User: What chemical problem does this site on the Nesterenkonia thiamine-binding protein pose for an antibody Fv?

Model: The mostly helical surface mixes acidic side chains and arginines with small and aliphatic residues. A binder has to cover the nonpolar parts without burying charges that have no partner. All structures and binding effects discussed here are computed, not measured.

User: Here are the starting sequences.

Target: MLVAFSVAPATADTPEGSVSAAVAEAVRIVRASGLPHETTSMFTTLEGEWDEVFEVIRRATDAVTAVSSRVSLVIKADIRPGFTHQLTEKVTRLEQQLNRE

Antibody: VH: QVQLQESGPGLVAPSQSLSITCTVSGFSLTSYWVNWVRQPPGKGLEWLGMIWDSGRTSYNSALKSRLSISKDNSKSQVFLKMNSLHTDDTARYYCAREESFEIAYWGQGTTLTVSS VL: DIVLTQSPASLSASVGETVTITCRASGNIFGLLAWYQQKQGKSPQLLVYSMYKLADGVPSRFSGSGSGTQYSLKINSLQPEDFGSYYCQHQNLFSSTFGGGTKLEIK

Predicted structure:
């Protein structure tokens, strides 16, 4: 499955330095997971099985709840049974379209 | 205080099976992963496998056919079983708690000797 | 599967010297490397995690660094208690692996 998620503090009283450290830890958890991933300015996309993807999201969320009393978590999943390597295929198609001139 | 303690048979004959119990305290097995690691005498550390808080397991690919890891959350125990023992399986066996993809807390280890 | 190649396998040094131990990964591990110290007859102890962060109670004479596939542990001004074996380690969702170890001996 492909899952995009975004996690952020949802309270105004969290110290800025604590937020920066928590975000850095969340990014490290994604990179450490061994799952295919892609990070944009707004969302991180993961590819994997249900328990693999949600374990990463849980650990990333825990890094933010360690410094914030409220957390905003947004998750969007694209579930296509029997399909894998979706991240690589999407990037390849875009590059092919850009090179058609 | 986080503690892990391994207990096992000490001496086992070749071709028999090993069962080692890791008893934990100071944390819940429903919240943390546990790894098994061994060290043959005078040699380096070899990862054997792990069990997630959920009960999902992963194993060293070279040993996977002979290994089984399970746990009993209510007894705070993790179990390592290994079949078809060989003299090369002689080692000190550790259980250890994972935290943030590091192994921060180790048991003292238990020695297994495989000898006829 | 990631393979960690640790060097040197053994090292002799005197108290007060500075030593460096290296660990090379077979692929990018994004700074997810830990270092462990093991004294003879004892369990391994976490020394450095996330390649550079010192575990609680570890003296500042220890430092870790690296990126991509190349990582190192530096020990400044060796003390008598620093002699023993050192291991690098990487773990992800699926597996864990250790380097072959470095035995640090007093000269």
């Amino acid at each position: 499955m492909l899952v995009a998620f975004s996690v952020a503090p949802a309270t105004a009283d969290t110290p800025e330095g604590s937020v920066s450290a928590a975000v850095a830890e969340a990014v490290r958890i994604v990179r450490a997971s061994g799952l295919p991933h892609e990070t944009t300015s707004m969302f991180t996309t993961l590819e994997g099985e249900w328990d693999e993807v949600f374990e990463v999201i849980r650990r990333a969320t825990d890094a933010v709840t360690a410094v914030s009393s409220r957390v905003s978590l947004v998750i969007k999943a694209d579930i296509r049974p029997g399909f894998t390597h979706q991240l690589t295929e999407k990037v390849t198609r875009l590059e092919q379209q850009l090179n058609r001139e | 205080q986080v503690q892990l303690q391994e207990s096992g048979p000490g001496l086992v004959a070749p071709s028999q099976s090993l069962s080692i119990t890791c008893t934990v305290s100071g944390f819940s097995l429903t919240s943390y992963w546990v790894n098994w690691v061994r060290q043959p005498p005078g040699k380096g550390l070899e990862w054997l496998g792990m069990i997630w808080d959920s009960g999902r397991t992963s194993y060293n690919s070279a040993l996977k056919s002979r290994l089984s890891i399970s746990k009993d959350n209510s007894k705070s125990q993790v179990f390592l079983k290994m079949n078809s023992l060989h003299t090369d399986d002689t080692a000190r066996y550790y259980c250890a708690r994972e935290e943030s993809f590091e192994i921060a807390y180790w048991g003292q280890g238990t020695t297994l000797t495989v000898s006829s | 599967d990631i393979v960690l190649t640790q060097s040197p396998a053994s090292l002799s040094a005197s108290v007060g010297e500075t030593v460096t131990i290296t660990c090379r990964a077979s692929g990018n591990i994004f700074g997810l490397l830990a270092w462990y110290q093991q004294k003879q007859g004892k369990s391994p102890q976490l020394l450095v995690y996330s390649m550079y962060k010192l575990a609680d109670g570890v003296p500042s004479r220890f430092s870790g660094s690296g990126s991509g596939t190349q990582y190192s542990l530096k020990i400044n001004s060796l003390q008598p208690e620093d002699f023993g074996s050192y291991y690098c380690q990487h773990q992800n969702l699926f597996s864990s692996t250790f380097g072959g170890g470095t035995k640090l001996e007093i000269k």

Numbering runs sequentially along each chain. Call antibody residues heavy or light, so that residues without a chain name are the target's. Each step modifies the incumbent, the best design so far. What does heavy R56G/light L93Q do?

Model: Predicted binding is sharply reduced, and the variant has no reliable pose. Heavy R56 in CDR-H2 forms salt bridges with D51 and E52, while light L93 in CDR-L3 rests against a patch including L35 and V56. Glycine removes the charge and glutamine puts a polar group on that patch, so either could be responsible.

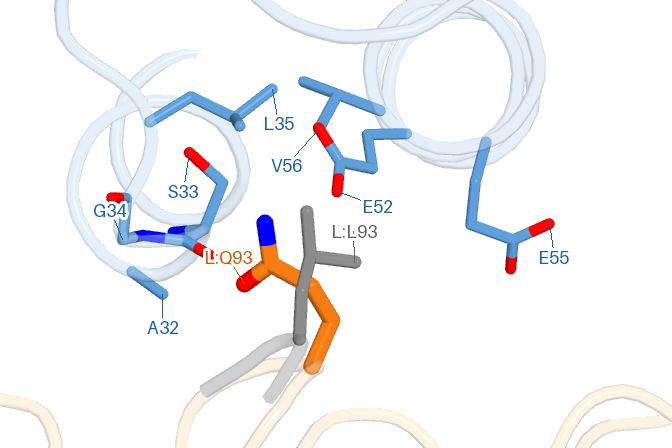
Light L93Q overlaid on the earlier pose near L35 and V56, with the old side chain gray, the new orange and target residues blue. Only one of the repeated predictions is pictured each time, with dashes for its possible hydrogen bonds; some don't hold up in repeat predictions, and the text doesn't count them.

User: What about light N92W?

Model: It scores far below the incumbent. The asparagine lies against G34 in a target loop, whereas the tryptophan variant cannot be placed with confidence. A large ring may not fit so near the backbone.

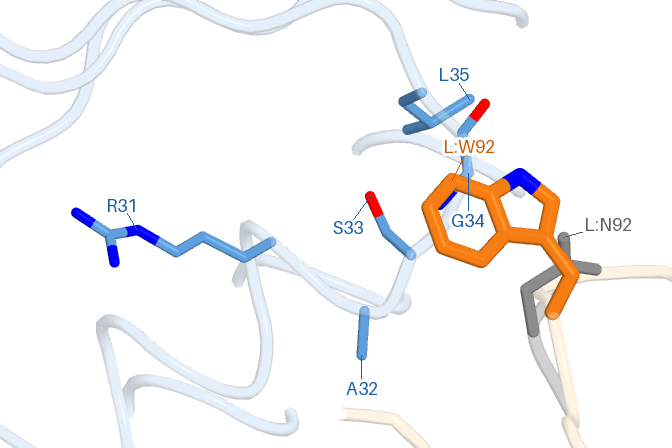
Light N92W on the earlier pose, near S33 and G34.

User: And heavy F101D/light N92F?

Model: Predicted binding is greatly reduced, leaving no dependable pose. Heavy F101 in CDR-H3 contacts A32 and R59. Aspartate could in principle pair with that arginine, but it gives up the ring's broad surface, while light F92 adds bulk beside G34. Their effects cannot be separated.

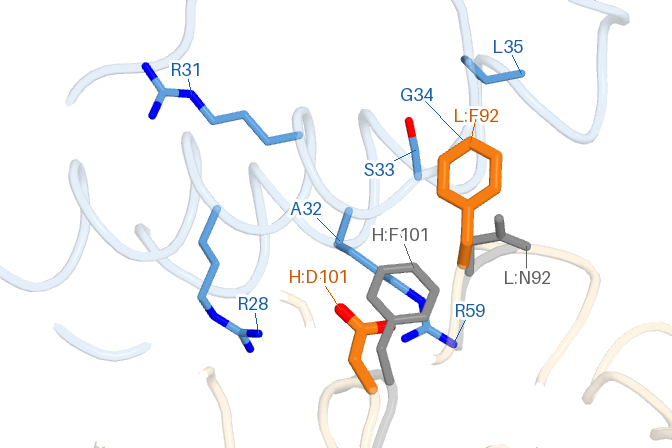
Heavy F101D/light N92F on the earlier pose, near A32, G34 and R59.

User: How does light L32V/F94D fare?

Model: It scores far lower, with an uncertain pose. In the incumbent, light L32 in CDR-L1 covers A32, and light F94 covers G34, L35 and E52. Valine has less reach, and aspartate might repel E52.

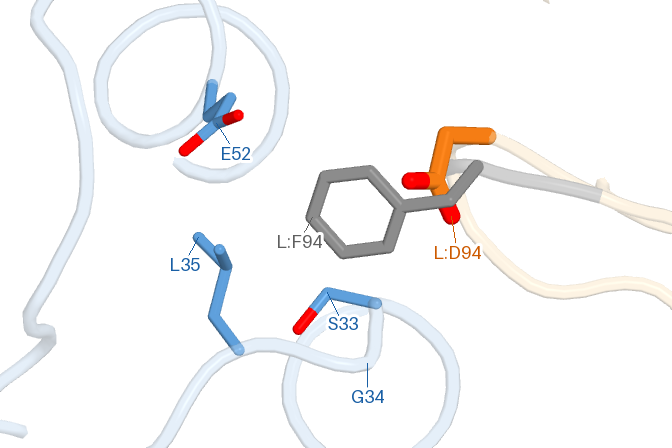
Light F94D on the earlier pose, near L35 and E52.

User: What happens with light L93I?

Model: Predicted binding is improved, making this the incumbent. Isoleucine keeps the backbone hydrogen bond to S33 and the contacts with L35, E52 and V56, but loses leucine's packing against S33 and E55. Its shape may suit the patch better, though the contacts alone don't explain the gain.

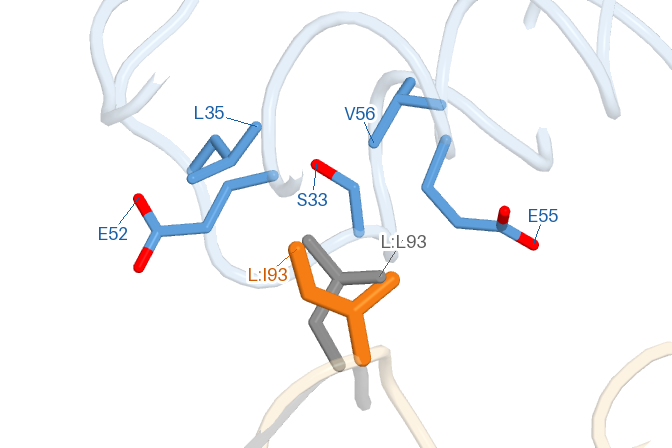
Light L93I beside L35, E52 and V56.

User: And light N92G?

Model: This scores far below the incumbent. The asparagine now sits against S33, and without it no trustworthy pose emerges. Since both glycine and tryptophan lose on their own, the position seems to need a particular size or polarity.

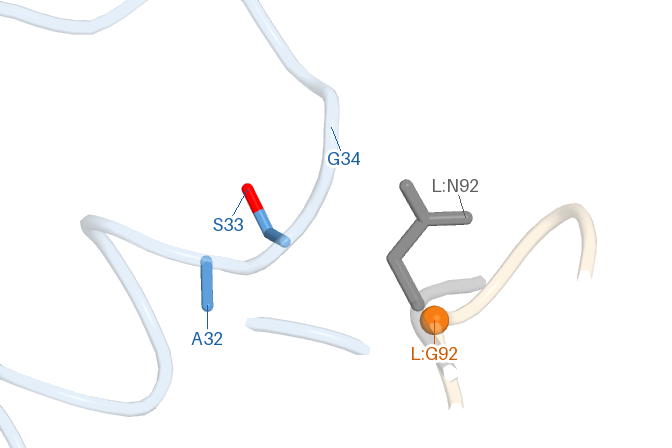
Light N92G on the earlier pose, near S33.

User: What about heavy F101M/light Y52Q?

Model: Predicted binding is strongly reduced, and the pose is unresolved. Heavy F101 lies against I29 and R59, where flexible methionine may replace a flat ring poorly. Light Y52 in CDR-L2 has no consistent target contact, but replacing it could matter indirectly.

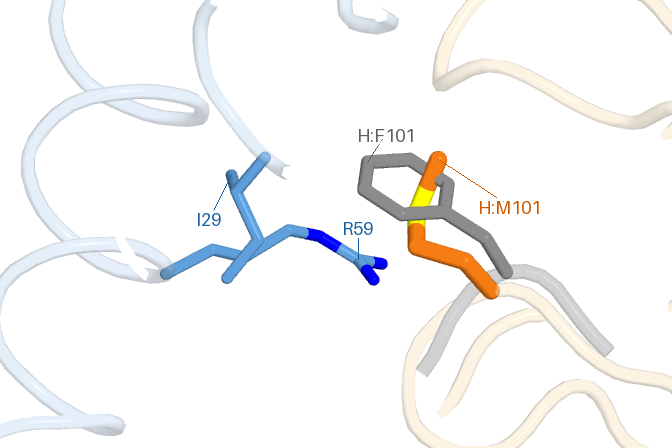
Heavy F101M on the earlier pose, near I29 and R59.

User: What does light G31D/L32M do?

Model: It scores above the incumbent, and both substitutions carry forward. Light D31 grazes R28 where glycine made no lasting contact, and light M32 keeps the contact with A32. Charge attraction, a more adaptable nonpolar side chain, or both may help.

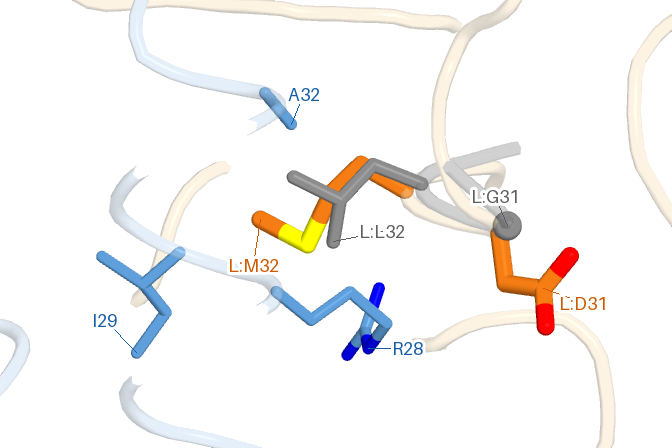
Light G31D/L32M beside R28, I29 and A32.

User: And light D31T/F94G?

Model: Predicted binding is much reduced, with no convincing pose. Threonine removes the negative charge near R28, and glycine removes the ring covering G34, L35 and E52. Either loss could be costly.

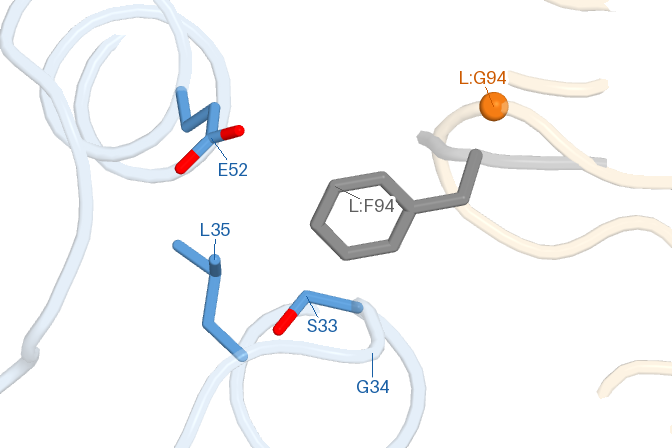
Light F94G on the earlier pose, near G34, L35 and E52.

User: How about heavy R56Y/light I93V?

Model: The pair scores far below the incumbent. Tyrosine touches D51 but loses both salt bridges. Valine contacts E55 and V56, giving up L35, E52 and the backbone bond to S33. Other contacts shift too, and a new salt bridge from heavy D53 to R58 apparently cannot compensate.

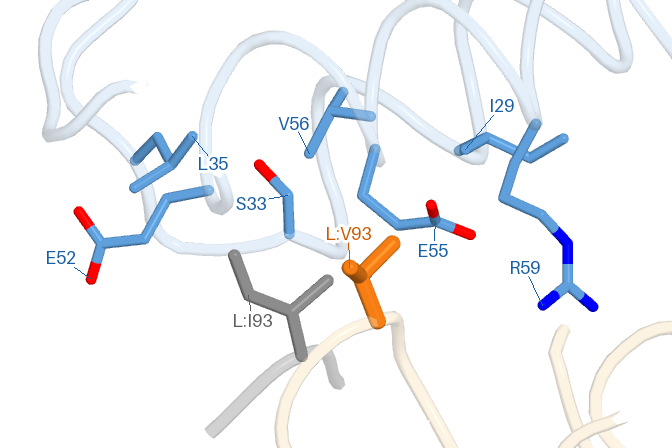
Light I93V beside L35, E55 and V56.

User: What about heavy R56K/light F30Y?

Model: Predicted binding is essentially unchanged, so the incumbent stays. Lysine still pairs with D51 and E52, and tyrosine in CDR-L1 meets R31 and A32 as phenylalanine does. Both appear to preserve the relevant chemistry.

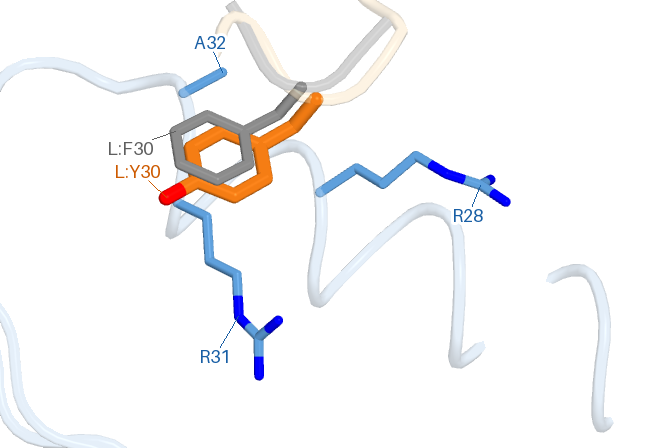
Light F30Y beside R31 and A32.

User: And heavy R56E/F101L?

Model: Predicted binding is severely reduced, and no pose is reliable. Glutamate brings a negative charge to where arginine paired with D51 and E52, probably repelling them. Leucine also removes the aromatic face against R59, so the blame may be shared.

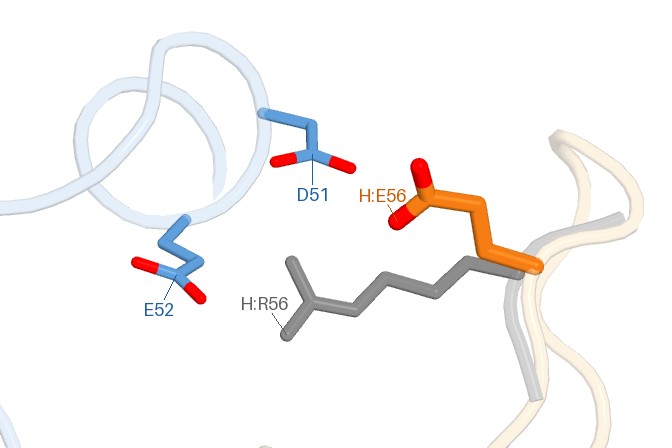
Heavy R56E on the earlier pose, near D51 and E52.

User: What does light F30Y/N92H give?

Model: It scores below the incumbent. Histidine adds hydrogen bonds to the backbone of A32 and S33, but light Y30 loses A32, light I93 loses L35 and its bond to S33, and heavy R56 loses its bridge to D51. The new bonds may come at the expense of the surrounding fit.

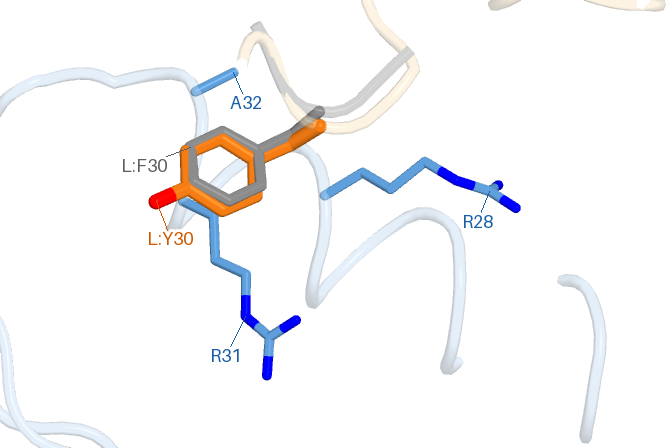
Light F30Y with R28, R31 and A32.

User: And heavy R56K/E98D?

Model: Predicted binding is reduced. Lysine here bridges only to E52, while heavy D98 in CDR-H3 retains glutamate's salt bridge to R59. Lysine was tolerated in another pairing, so the shorter acid may strain the fit, but it is not tested alone.

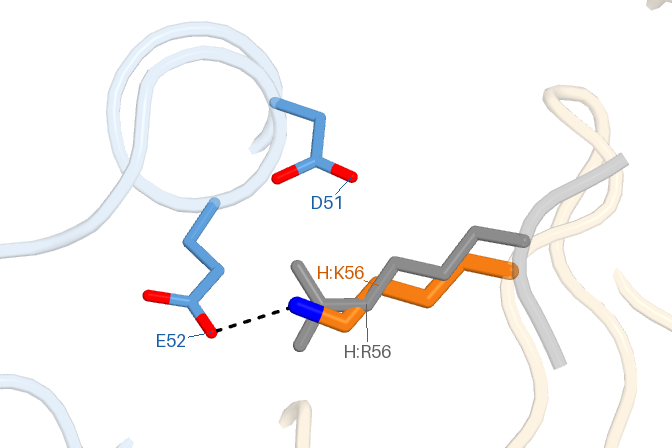
Heavy R56K beside D51 and E52.

User: What about light F30Y by itself?

Model: It scores about level with the incumbent and is not kept. Either ring contacts R31 and A32, so the hydroxyl seems to add little, although light N92 picks up G34.

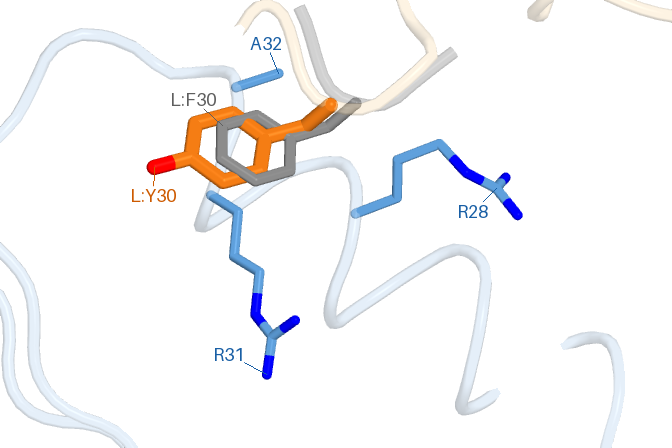
Light F30Y near R31 and A32.

User: And light F30Y/H90F?

Model: Predicted binding is improved, and the pair joins the incumbent. In CDR-L3, light F90 settles against A32, which histidine only brushed. Light Y30 also reaches R28 and heavy W33 gains R59, though light I93 loses its backbone bond. Because light F30Y alone is neutral, light H90F probably makes the difference, alone or with the tyrosine, by giving alanine's methyl group a nonpolar partner.

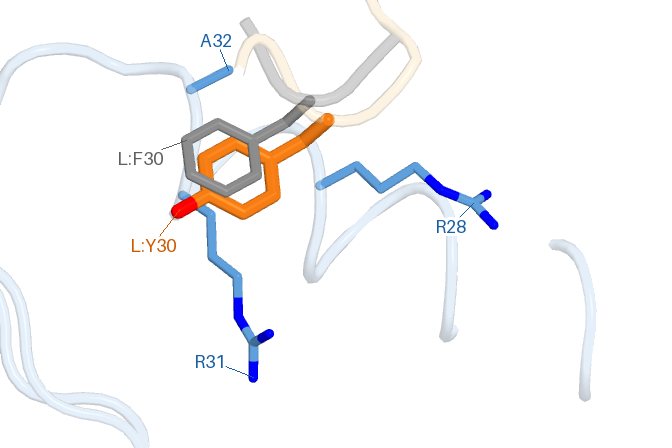
Light F30Y beside R28, R31 and A32.

User: How does heavy E102S/light S50P fare?

Model: It scores above the incumbent and replaces it. Heavy E102, paired with R28 at the start, has no stable contact by this stage, and light S50 only skims E25. Neither replacement holds a target contact, but light D31 now presses against R28, and light M51 against E25 and R28. The benefit looks indirect, perhaps through loop shape.

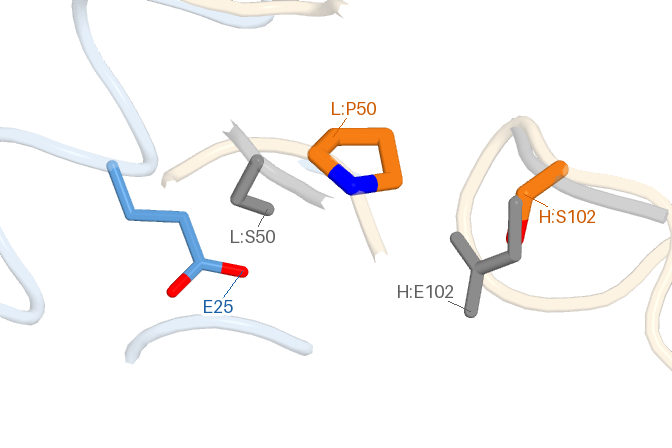
Heavy E102S/light S50P shown with E25.

User: What about heavy F101W?

Model: Predicted binding is about unchanged, and phenylalanine stays. Tryptophan covers the same I29 and R59, suggesting that either aromatic face serves. Elsewhere, light I93 regains its bond to S33, while light N92 trades a hydrogen bond to A32 for contact with G34.

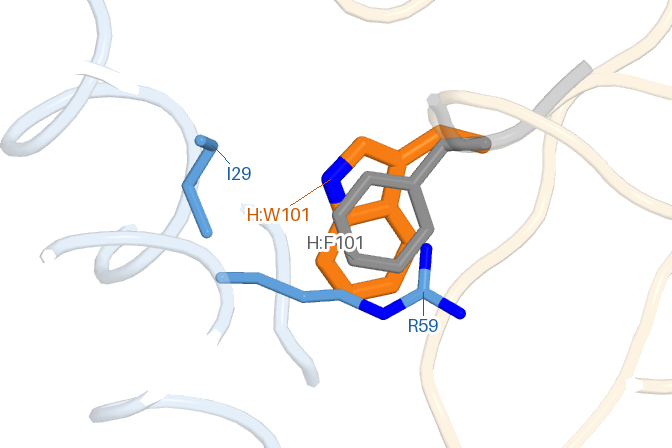
Heavy F101W beside I29 and R59.

User: Which design is best overall?

Model: The one carrying heavy E102S and light F30Y/G31D/L32M/S50P/H90F/L93I. It scores far above the start and has a confidently predicted interface.

Its sequence: VH: QVQLQESGPGLVAPSQSLSITCTVSGFSLTSYWVNWVRQPPGKGLEWLGMIWDSGRTSYNSALKSRLSISKDNSKSQVFLKMNSLHTDDTARYYCAREESFSIAYWGQGTTLTVSS VL: DIVLTQSPASLSASVGETVTITCRASGNIYDMLAWYQQKQGKSPQLLVYPMYKLADGVPSRFSGSGSGTQYSLKINSLQPEDFGSYYCQFQNIFSSTFGGGTKLEIK

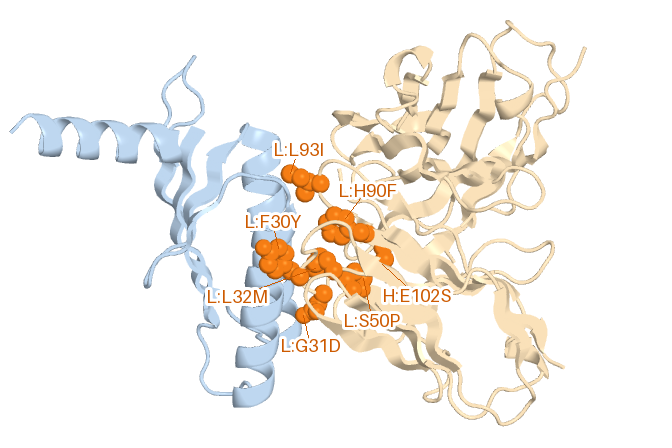
The whole final complex, with the target pale blue, the binder pale orange and side chains that differ from the start as orange spheres.

User: So what does this target want from a binder?

Model: The predictions favor nonpolar cover for I29, A32, L35 and V56. That means isoleucine at light 93, methionine at light 32, and aromatic rings at light 30, light 90, light 94 and heavy 101. Around these they favor complementary charges: a cation at heavy 56 for D51 and E52, heavy E98 for R59, and light D31 for R28. Several of these preferences rest on paired substitutions. Heavy W33 and heavy W52 against E55, and light K53 paired with E25, also carry the interface but are never varied.

Beside the backbone of A32 and S33, the predictions favor keeping asparagine at light 92 over a ring or glycine. They disfavor designs that strip the positive charge from heavy 56, lose the rings at heavy 101 or light 94, or make light 93 shorter or polar.